# A Nanobody Against a Leucine on a PB1 Domain

A surface leucine sat at the center of this binding site on the target, a PB1 domain-containing protein from Clupeocephala. Around it lay other nonpolar side chains, accessible backbone and charges of both signs.

Target sequence: MSMTVKAYVIGKDDCHKEIRRFGVDQDVSTSFEYLKLKVLDVFLGLRTVPFQMYYKDEDGDLIAFSSDDELMMGLAVVKEGTFRLYIKRK

Starting nanobody: EVQLVESGGGLVQTGGSLRLSCTASGSISSFRDIGWYRQVPGTQYELVAGILGSGIIEYEDSVKGRFTISRDNAKNTLYLQMNSLKPEDTGMYYCAGVLSLRSPLSWGQGTQVTVSS

This is the structural model for those sequences.
Amino acid sequence: MSMTVKAYVIGKDDCHKEIRRFGVDQDVSTSFEYLKLKVLDVFLGLRTVPFQMYYKDEDGDLIAFSSDDELMMGLAVVKEGTFRLYIKRK
Amino acid sequence: EVQLVESGGGLVQTGGSLRLSCTASGSISSFRDIGWYRQVPGTQYELVAGILGSGIIEYEDSVKGRFTISRDNAKNTLYLQMNSLKPEDTGMYYCAGVLSLRSPLSWGQGTQVTVSS
């Protein structure tokens, strides 16, 4: 069983620059470090630059996350089996 | 340890073309992901073009339509064809790749590209 992640790299003007979709096994879906490795695996350009990951909450706000606990908060609000992940370069 | 060696850099006028080559001491196909990065002094390393393990090709926006990355496993070589060069493309170009999901980038020594006006 895997969770689908749809990852958006967001540019300076909030335009979506690049979109990738990938699977994460359910037994590692709450691991922030594993998710980060998968992001680097599909976005070679992120390996040399700092970036921040976000999810959107029910109000449409981008909520930053950098830990297992914060990731689990984002996963708790996803009901459709697709976790939408937003990435901004710093 | 797999070593990467770049070649093909040089001085070219605006609008010109260059082809960069990168050879590996082992097999180029052993890299899970591989690509070209560039650095203008005082800046971070910027991906120019990359080939992911899935076969997907990633280009930096400013080079799309002008640069073409390719890999020839029989010749053990990664290429970057650079057309319609601009002064903004000036920089040190590096071949770099990862051998596994958890591995850091393995870098070549770089080749200088200078685009004059």

All structures and changes in binding described here were computed, and none was confirmed by measurement. Residues are numbered sequentially along each chain, not by an antibody scheme.

That leucine, target Leu44, was enclosed in the starting model by binder Asp33, Leu47, Leu52 and Glu58, while binder Tyr37 and Glu58 hydrogen-bonded to its backbone. Nearby, binder Arg32 formed a salt bridge with target Asp41, and the CDR3 loop lay against target Leu37, Asp41 and Arg47. Each step made one substitution in the working design, meaning the best design so far, which was initially the starting nanobody.

## 1. L52I

With L52I, the binder ranked below the working design in predicted binding. Leu52, in CDR2, had rested against target Val42 and Leu44, but the variant could not be placed reliably. Isoleucine is just as nonpolar but branches closer to the backbone, which may have fitted less well in this version of the binder. Leucine was kept.

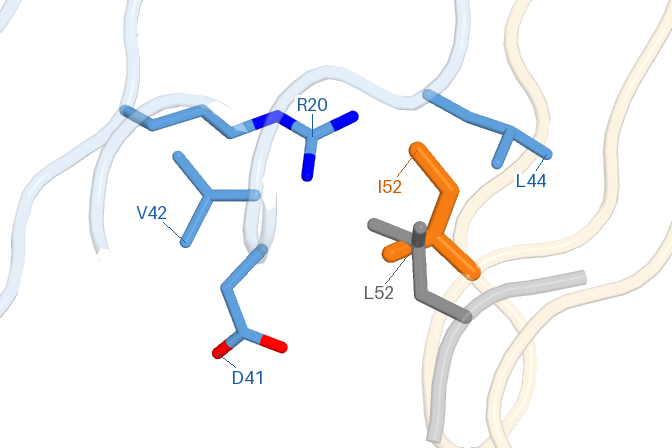
L52I, with the old side chain in gray, the new one in orange, and target Arg20, Asp41, Val42 and Leu44 in blue. The close-ups each come from a single predicted structure, whose polar contacts are dashed; the discussion ignores those that don't recur across predictions.

## 2. R32H

The R32H variant was predicted to bind the target far less tightly than the working design did. Arg32, in CDR1, had supplied the salt bridge to target Asp41, and no dependable binding geometry emerged without it. Histidine is shorter and mostly uncharged at neutral pH, so it probably could not replace that pairing. Arginine stayed.

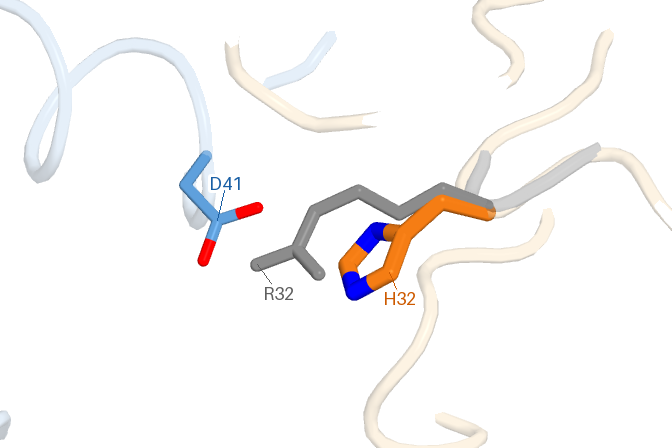
R32H laid onto the earlier design's pose, beside target Asp41.

## 3. L52W

The computed verdict on L52W was that it strongly destabilized binding. Leucine had fitted against target Val42 and Leu44, whereas the tryptophan variant had no clear position on the target. The large, rigid indole was plausibly too much for the space, and the substitution was dropped.

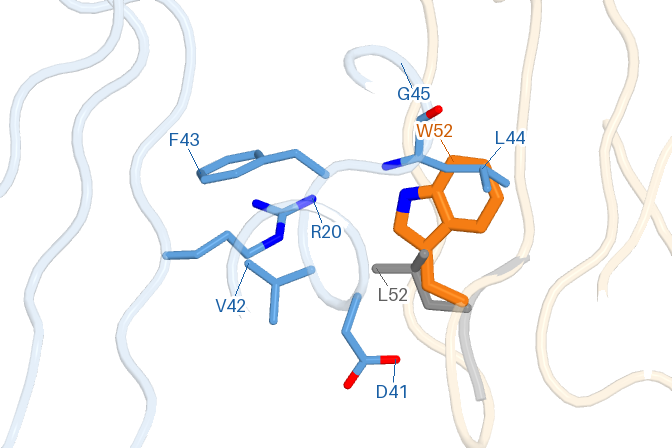
L52W laid onto the earlier design's pose, with target Arg20 and Asp41 through Gly45.

## 4. L105D

With L105D, the binder was expected to rank far below the working design. Leu105, in CDR3, had lain against target Arg47, and the variant gave no trustworthy complex. An aspartate near an arginine might look attractive, but arginine also offers a hydrocarbon stem, and nonpolar packing may have been what mattered here. Leu105 remained.

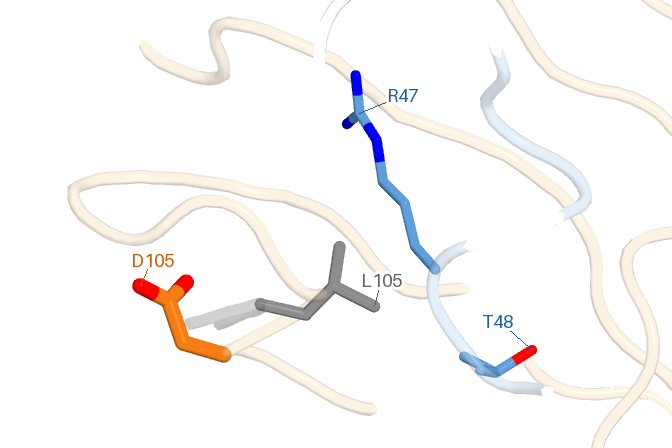
L105D near target Arg47 and Thr48.

## 5. S103A

The complex with the S103A variant was modelled as less tight than that of the working design. Serine and alanine at this CDR3 position both only grazed target Arg47. Binder Asp33 no longer sat close to the like charge of target Asp41, which should if anything have helped, so the contacts did not explain the result. Serine was retained.

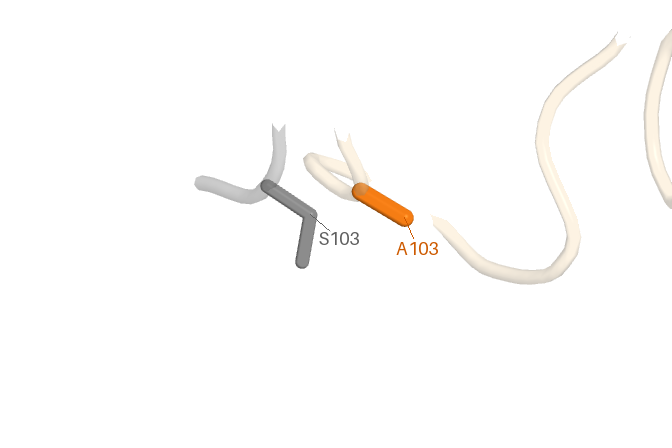
S103A, with no target residue close enough to be drawn.

## 6. I34F

For I34F, the prediction was a destabilizing effect on binding. Neither side chain at this CDR1 position did more than brush target Leu44. Elsewhere, binder Ser103 gained a backbone hydrogen bond to target Arg47, but binder Glu58 lost its packing against target Phe43 and its hydrogen bond to the backbone of target Gly45. The ring may have acted indirectly by shifting its neighbors. It was not carried forward.

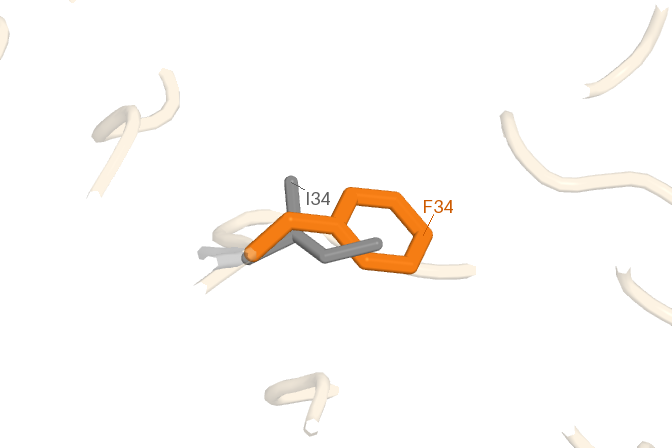
I34F, with no target residue near enough to appear.

## 7. I34D

With I34D, the binder fell far below the working design in predicted binding. Ile34 had hardly met target Leu44, yet the variant could not be positioned with confidence. This side chain probably faced the nanobody's own core, where both a charge and the bulkier phenylalanine would be disruptive. Isoleucine stayed.

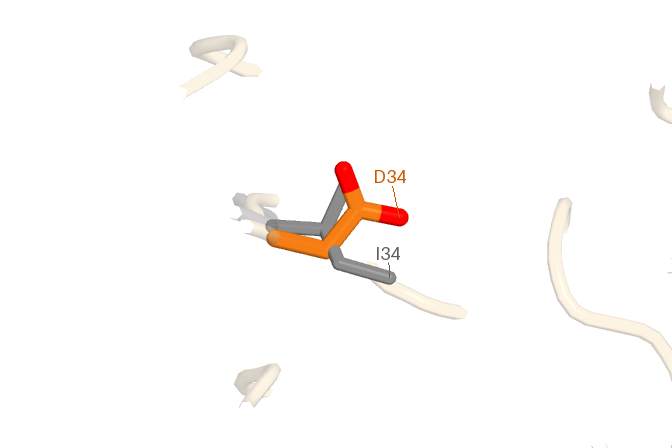
I34D, with no target residue within drawing distance.

## 8. L105P

The L105P variant was computed to bind much less tightly than the working design. Its placement was uncertain, so nothing could be seen to replace leucine's contact with target Arg47. Proline, like aspartate, lacks leucine's nonpolar reach, and it may also have distorted the CDR3 backbone. It was discarded.

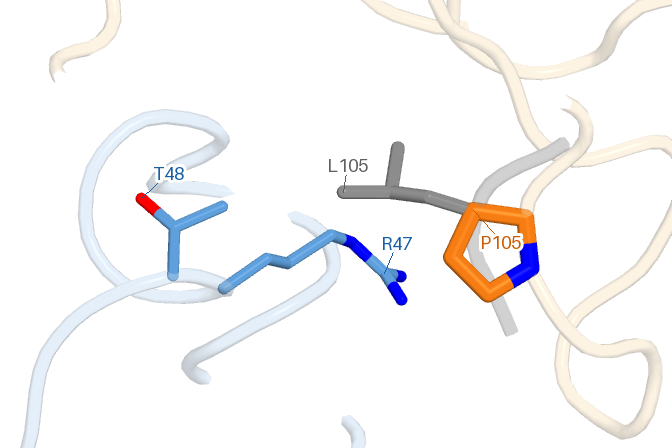
L105P laid onto the earlier design's pose, near target Arg47 and Thr48.

## 9. E58D

The modelled effect of E58D was strongly destabilizing for binding. Glu58, in CDR2, had packed against target Phe43 and Leu44 and hydrogen-bonded to the backbone of Leu44 and Gly45, despite lying near the like charge of target Glu18. The variant yielded no reliable pose. Aspartate keeps the charge but is one methylene shorter, which suggested that reach was essential. Glutamate was kept.

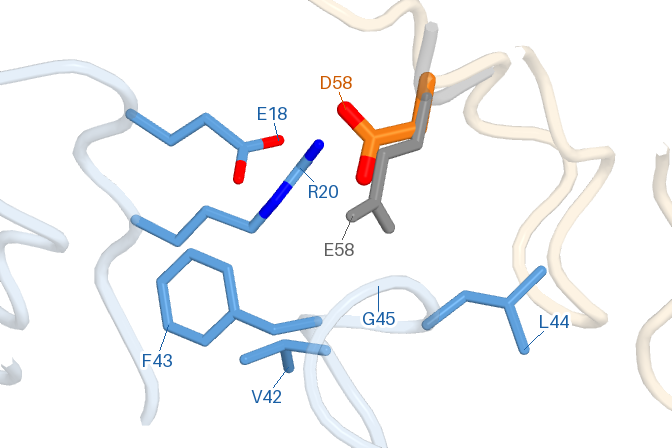
E58D with target Glu18, Arg20 and Val42 through Gly45.

## 10. G50N

With G50N, the binder was predicted to rank far below the working design. Gly50, in CDR2, had made only marginal contact with target Leu44, and the variant's binding mode was unresolved. A glycine can contribute by leaving room, and asparagine may have intruded on the space that the target leucine occupied. Glycine remained.

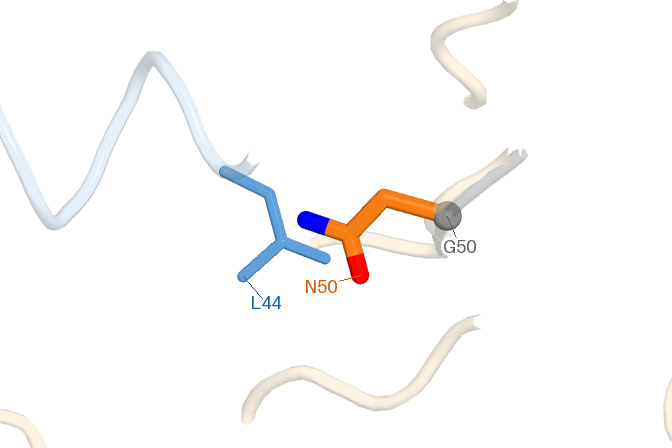
G50N laid onto the earlier design's pose, beside target Leu44.

## 11. D33L

The complex with the D33L variant was expected to be far less tight than that of the working design. Asp33, in CDR1, had touched target Leu44 while sitting near the like charge of target Asp41. Leucine removed that charge, yet no convincing complex resulted. Its greater bulk or lack of a polar group may have outweighed any relief, and it was set aside.

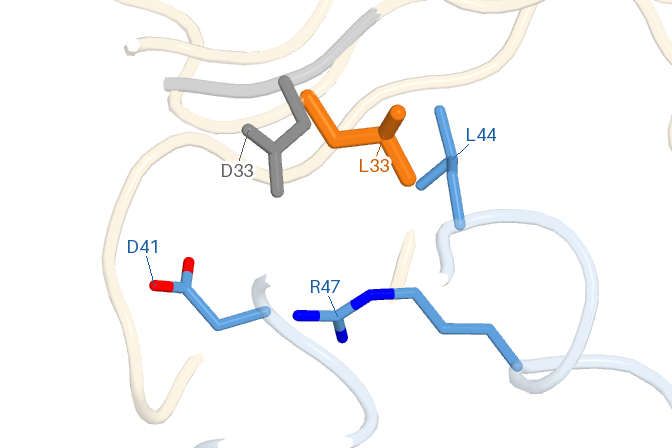
D33L laid onto the earlier design's pose, with target Asp41, Leu44 and Arg47.

## 12. R102T

The computed verdict on R102T was that it stabilized binding. Arg102, in CDR3, had leaned on target Leu37, which threonine scarcely reached. The gains appeared elsewhere: binder Arg32 now packed against target Asp41, and binder Asp33 formed a salt bridge with target Arg47. Removing a long, positive side chain may have let the loops settle better against a surface bearing positive charges of its own. This variant became the working design.

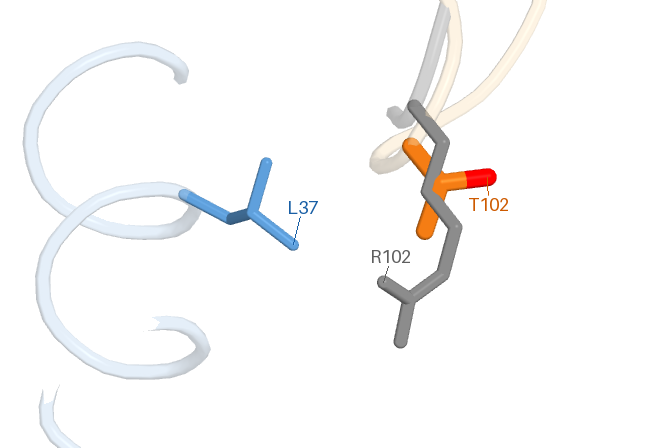
R102T beside target Leu37.

## 13. L101F

With L101F, the binder ranked below the working design in computed binding. Leu101, in CDR3, by now lay against target Tyr34, Leu37, Lys38 and Asp41, along one face of a helix. Phenylalanine met the same residues, but binder Arg32 lost its packing against target Asp41. The ring perhaps disturbed that neighboring contact without finding a new partner. Leucine was retained.

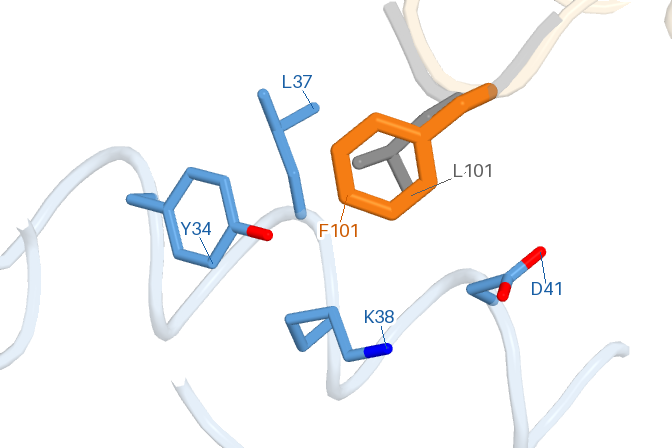
L101F against target Tyr34, Leu37, Lys38 and Asp41.

## 14. L52I

The L52I variant, this time carrying Thr102, was predicted to bind about as tightly as the working design. Isoleucine preserved the contacts with target Val42 and Leu44, although the salt bridge from binder Asp33 to target Arg47 disappeared. The contrast with step 1 suggested that the cost of a substitution depended on the rest of the binder. With no clear gain, Leu52 stayed.

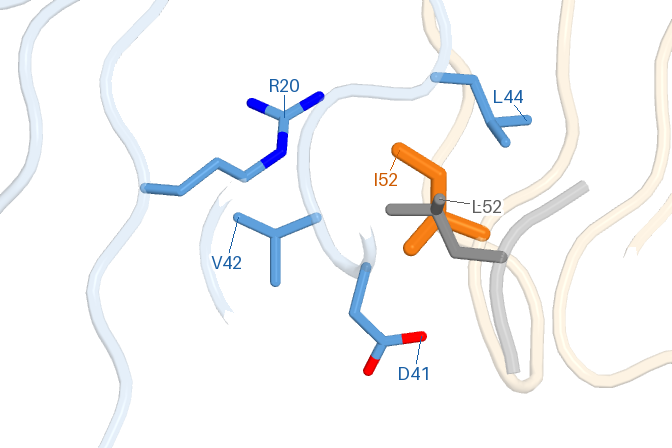
L52I with target Arg20, Asp41, Val42 and Leu44.

## 15. I56L

For I56L, the prediction was a neutral effect on binding. Ile56, in CDR2, had only skimmed target Arg20, and leucine made no consistent contact with the target. Exchanging similar side chains at the rim of the interface presumably put little at stake. The working design was unchanged.

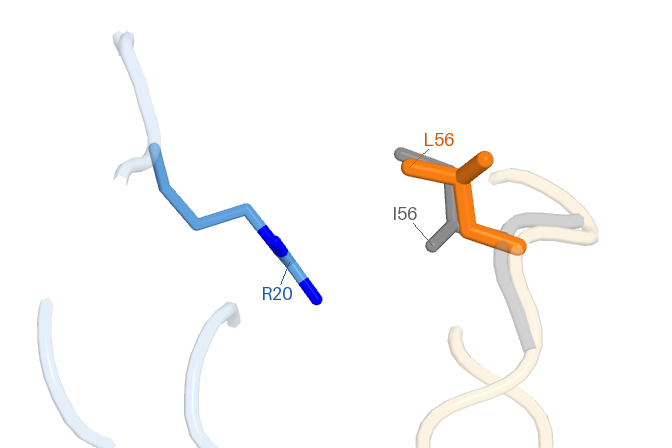
I56L near target Arg20.

## 16. D33T

With D33T, the binder was predicted to rank above the working design. Threonine kept the contact with target Leu44 and removed the negative charge near target Asp41, at the price of the salt bridge to target Arg47. Since leucine had fared badly here in step 11, albeit before R102T, removing the charge was probably not enough alone, and a small, polar side chain seemed to matter too. Thr33 joined Thr102 in the working design.

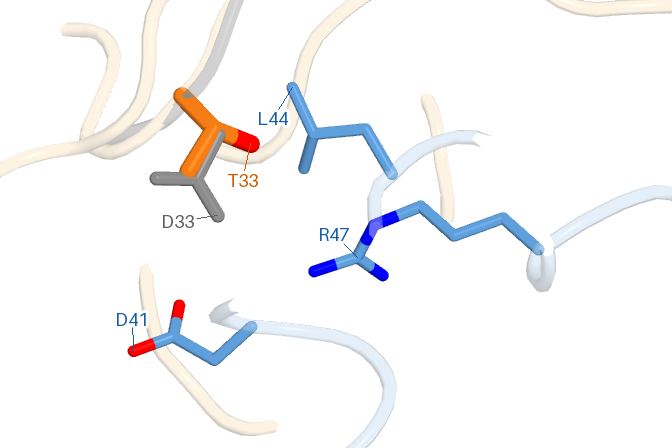
D33T with target Asp41, Leu44 and Arg47.

## 17. T33R

The complex with the T33R variant was computed to be far less tight than that of the working design. Thr33 had nestled against target Leu44, and the variant had no dependable placement. Arginine could in principle have paired with target Asp41, but it was probably too large and may have been repelled by target Arg47. Threonine was kept.

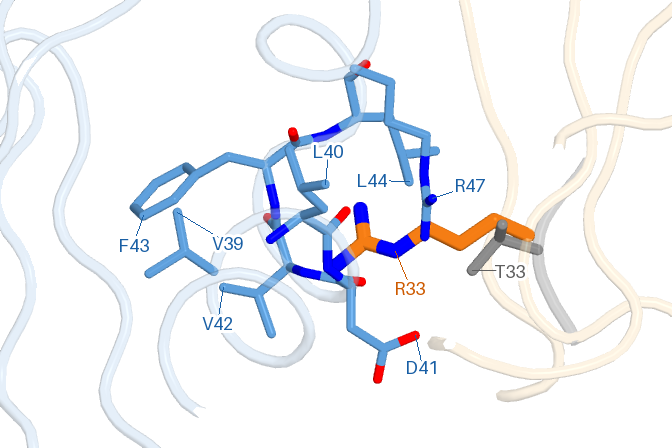
T33R laid onto the earlier design's pose, with target Val39 through Leu44 and Arg47.

## 18. L52M

The modelled effect of L52M was roughly neutral for binding. Methionine maintained the contacts with target Val42 and Leu44 and also reached target Arg20, while binder Arg32 came near the like charge of target Lys38. These changes may have offset each other, with the flexible chain fitting where tryptophan apparently had not. Leucine remained.

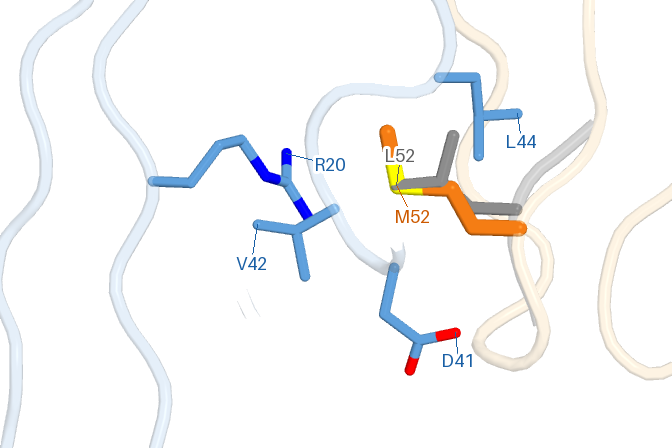
L52M with target Arg20, Asp41, Val42 and Leu44.

## The final design

The best design overall carried R102T and D33T. It ranked far above the starting nanobody in predicted binding, and its interface was modelled with moderate confidence.

Final sequence: EVQLVESGGGLVQTGGSLRLSCTASGSISSFRTIGWYRQVPGTQYELVAGILGSGIIEYEDSVKGRFTISRDNAKNTLYLQMNSLKPEDTGMYYCAGVLSLTSPLSWGQGTQVTVSS

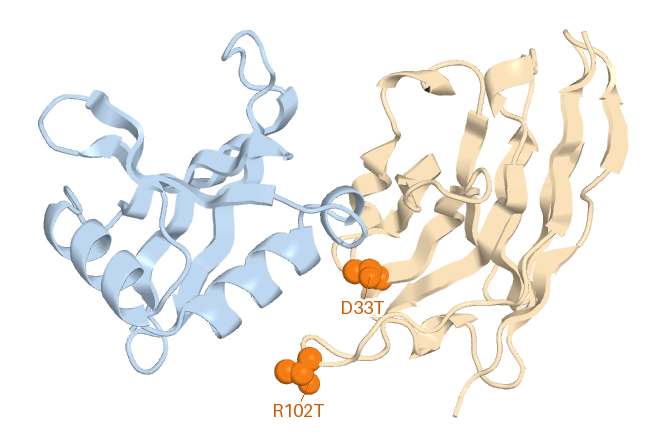
The whole final complex, with the target in pale blue, the binder in pale orange, and the changed side chains Thr33 and Thr102 as orange spheres.

## What this target wanted from a binder

The predictions favored a close-fitting pocket around target Leu44, formed by binder Thr33, Leu47, Leu52 and Glu58, with Gly50 apparently leaving room. Position 33 did best with a small, uncharged, polar side chain. Position 52 suited a medium-sized nonpolar one, with isoleucine and methionine matching leucine in later designs. Position 58 seemed to need glutamate's length to reach the target backbone.

Around that pocket, the models favored binder Arg32 paired with target Asp41, binder Leu101 on the target helix, and binder Leu105 against target Arg47. They also preferred threonine to arginine at binder position 102, serine to alanine at 103, and isoleucine at 34, although these residues had little contact with the target. Binder Tyr37, Tyr45 and Trp107 met target Thr48, and binder Val98 met target Arg47, but like Leu47 they were never varied.

The predictions argued against large side chains at binder positions 33 and 52, filling the space at 50, and shortening 32 or 58. They also disfavored phenylalanine at 34 or 101, aspartate at 34 or 105, and proline at 105. A charge opposite to a nearby target residue was not enough by itself, and the favored side chains appeared to be those that first fitted the space.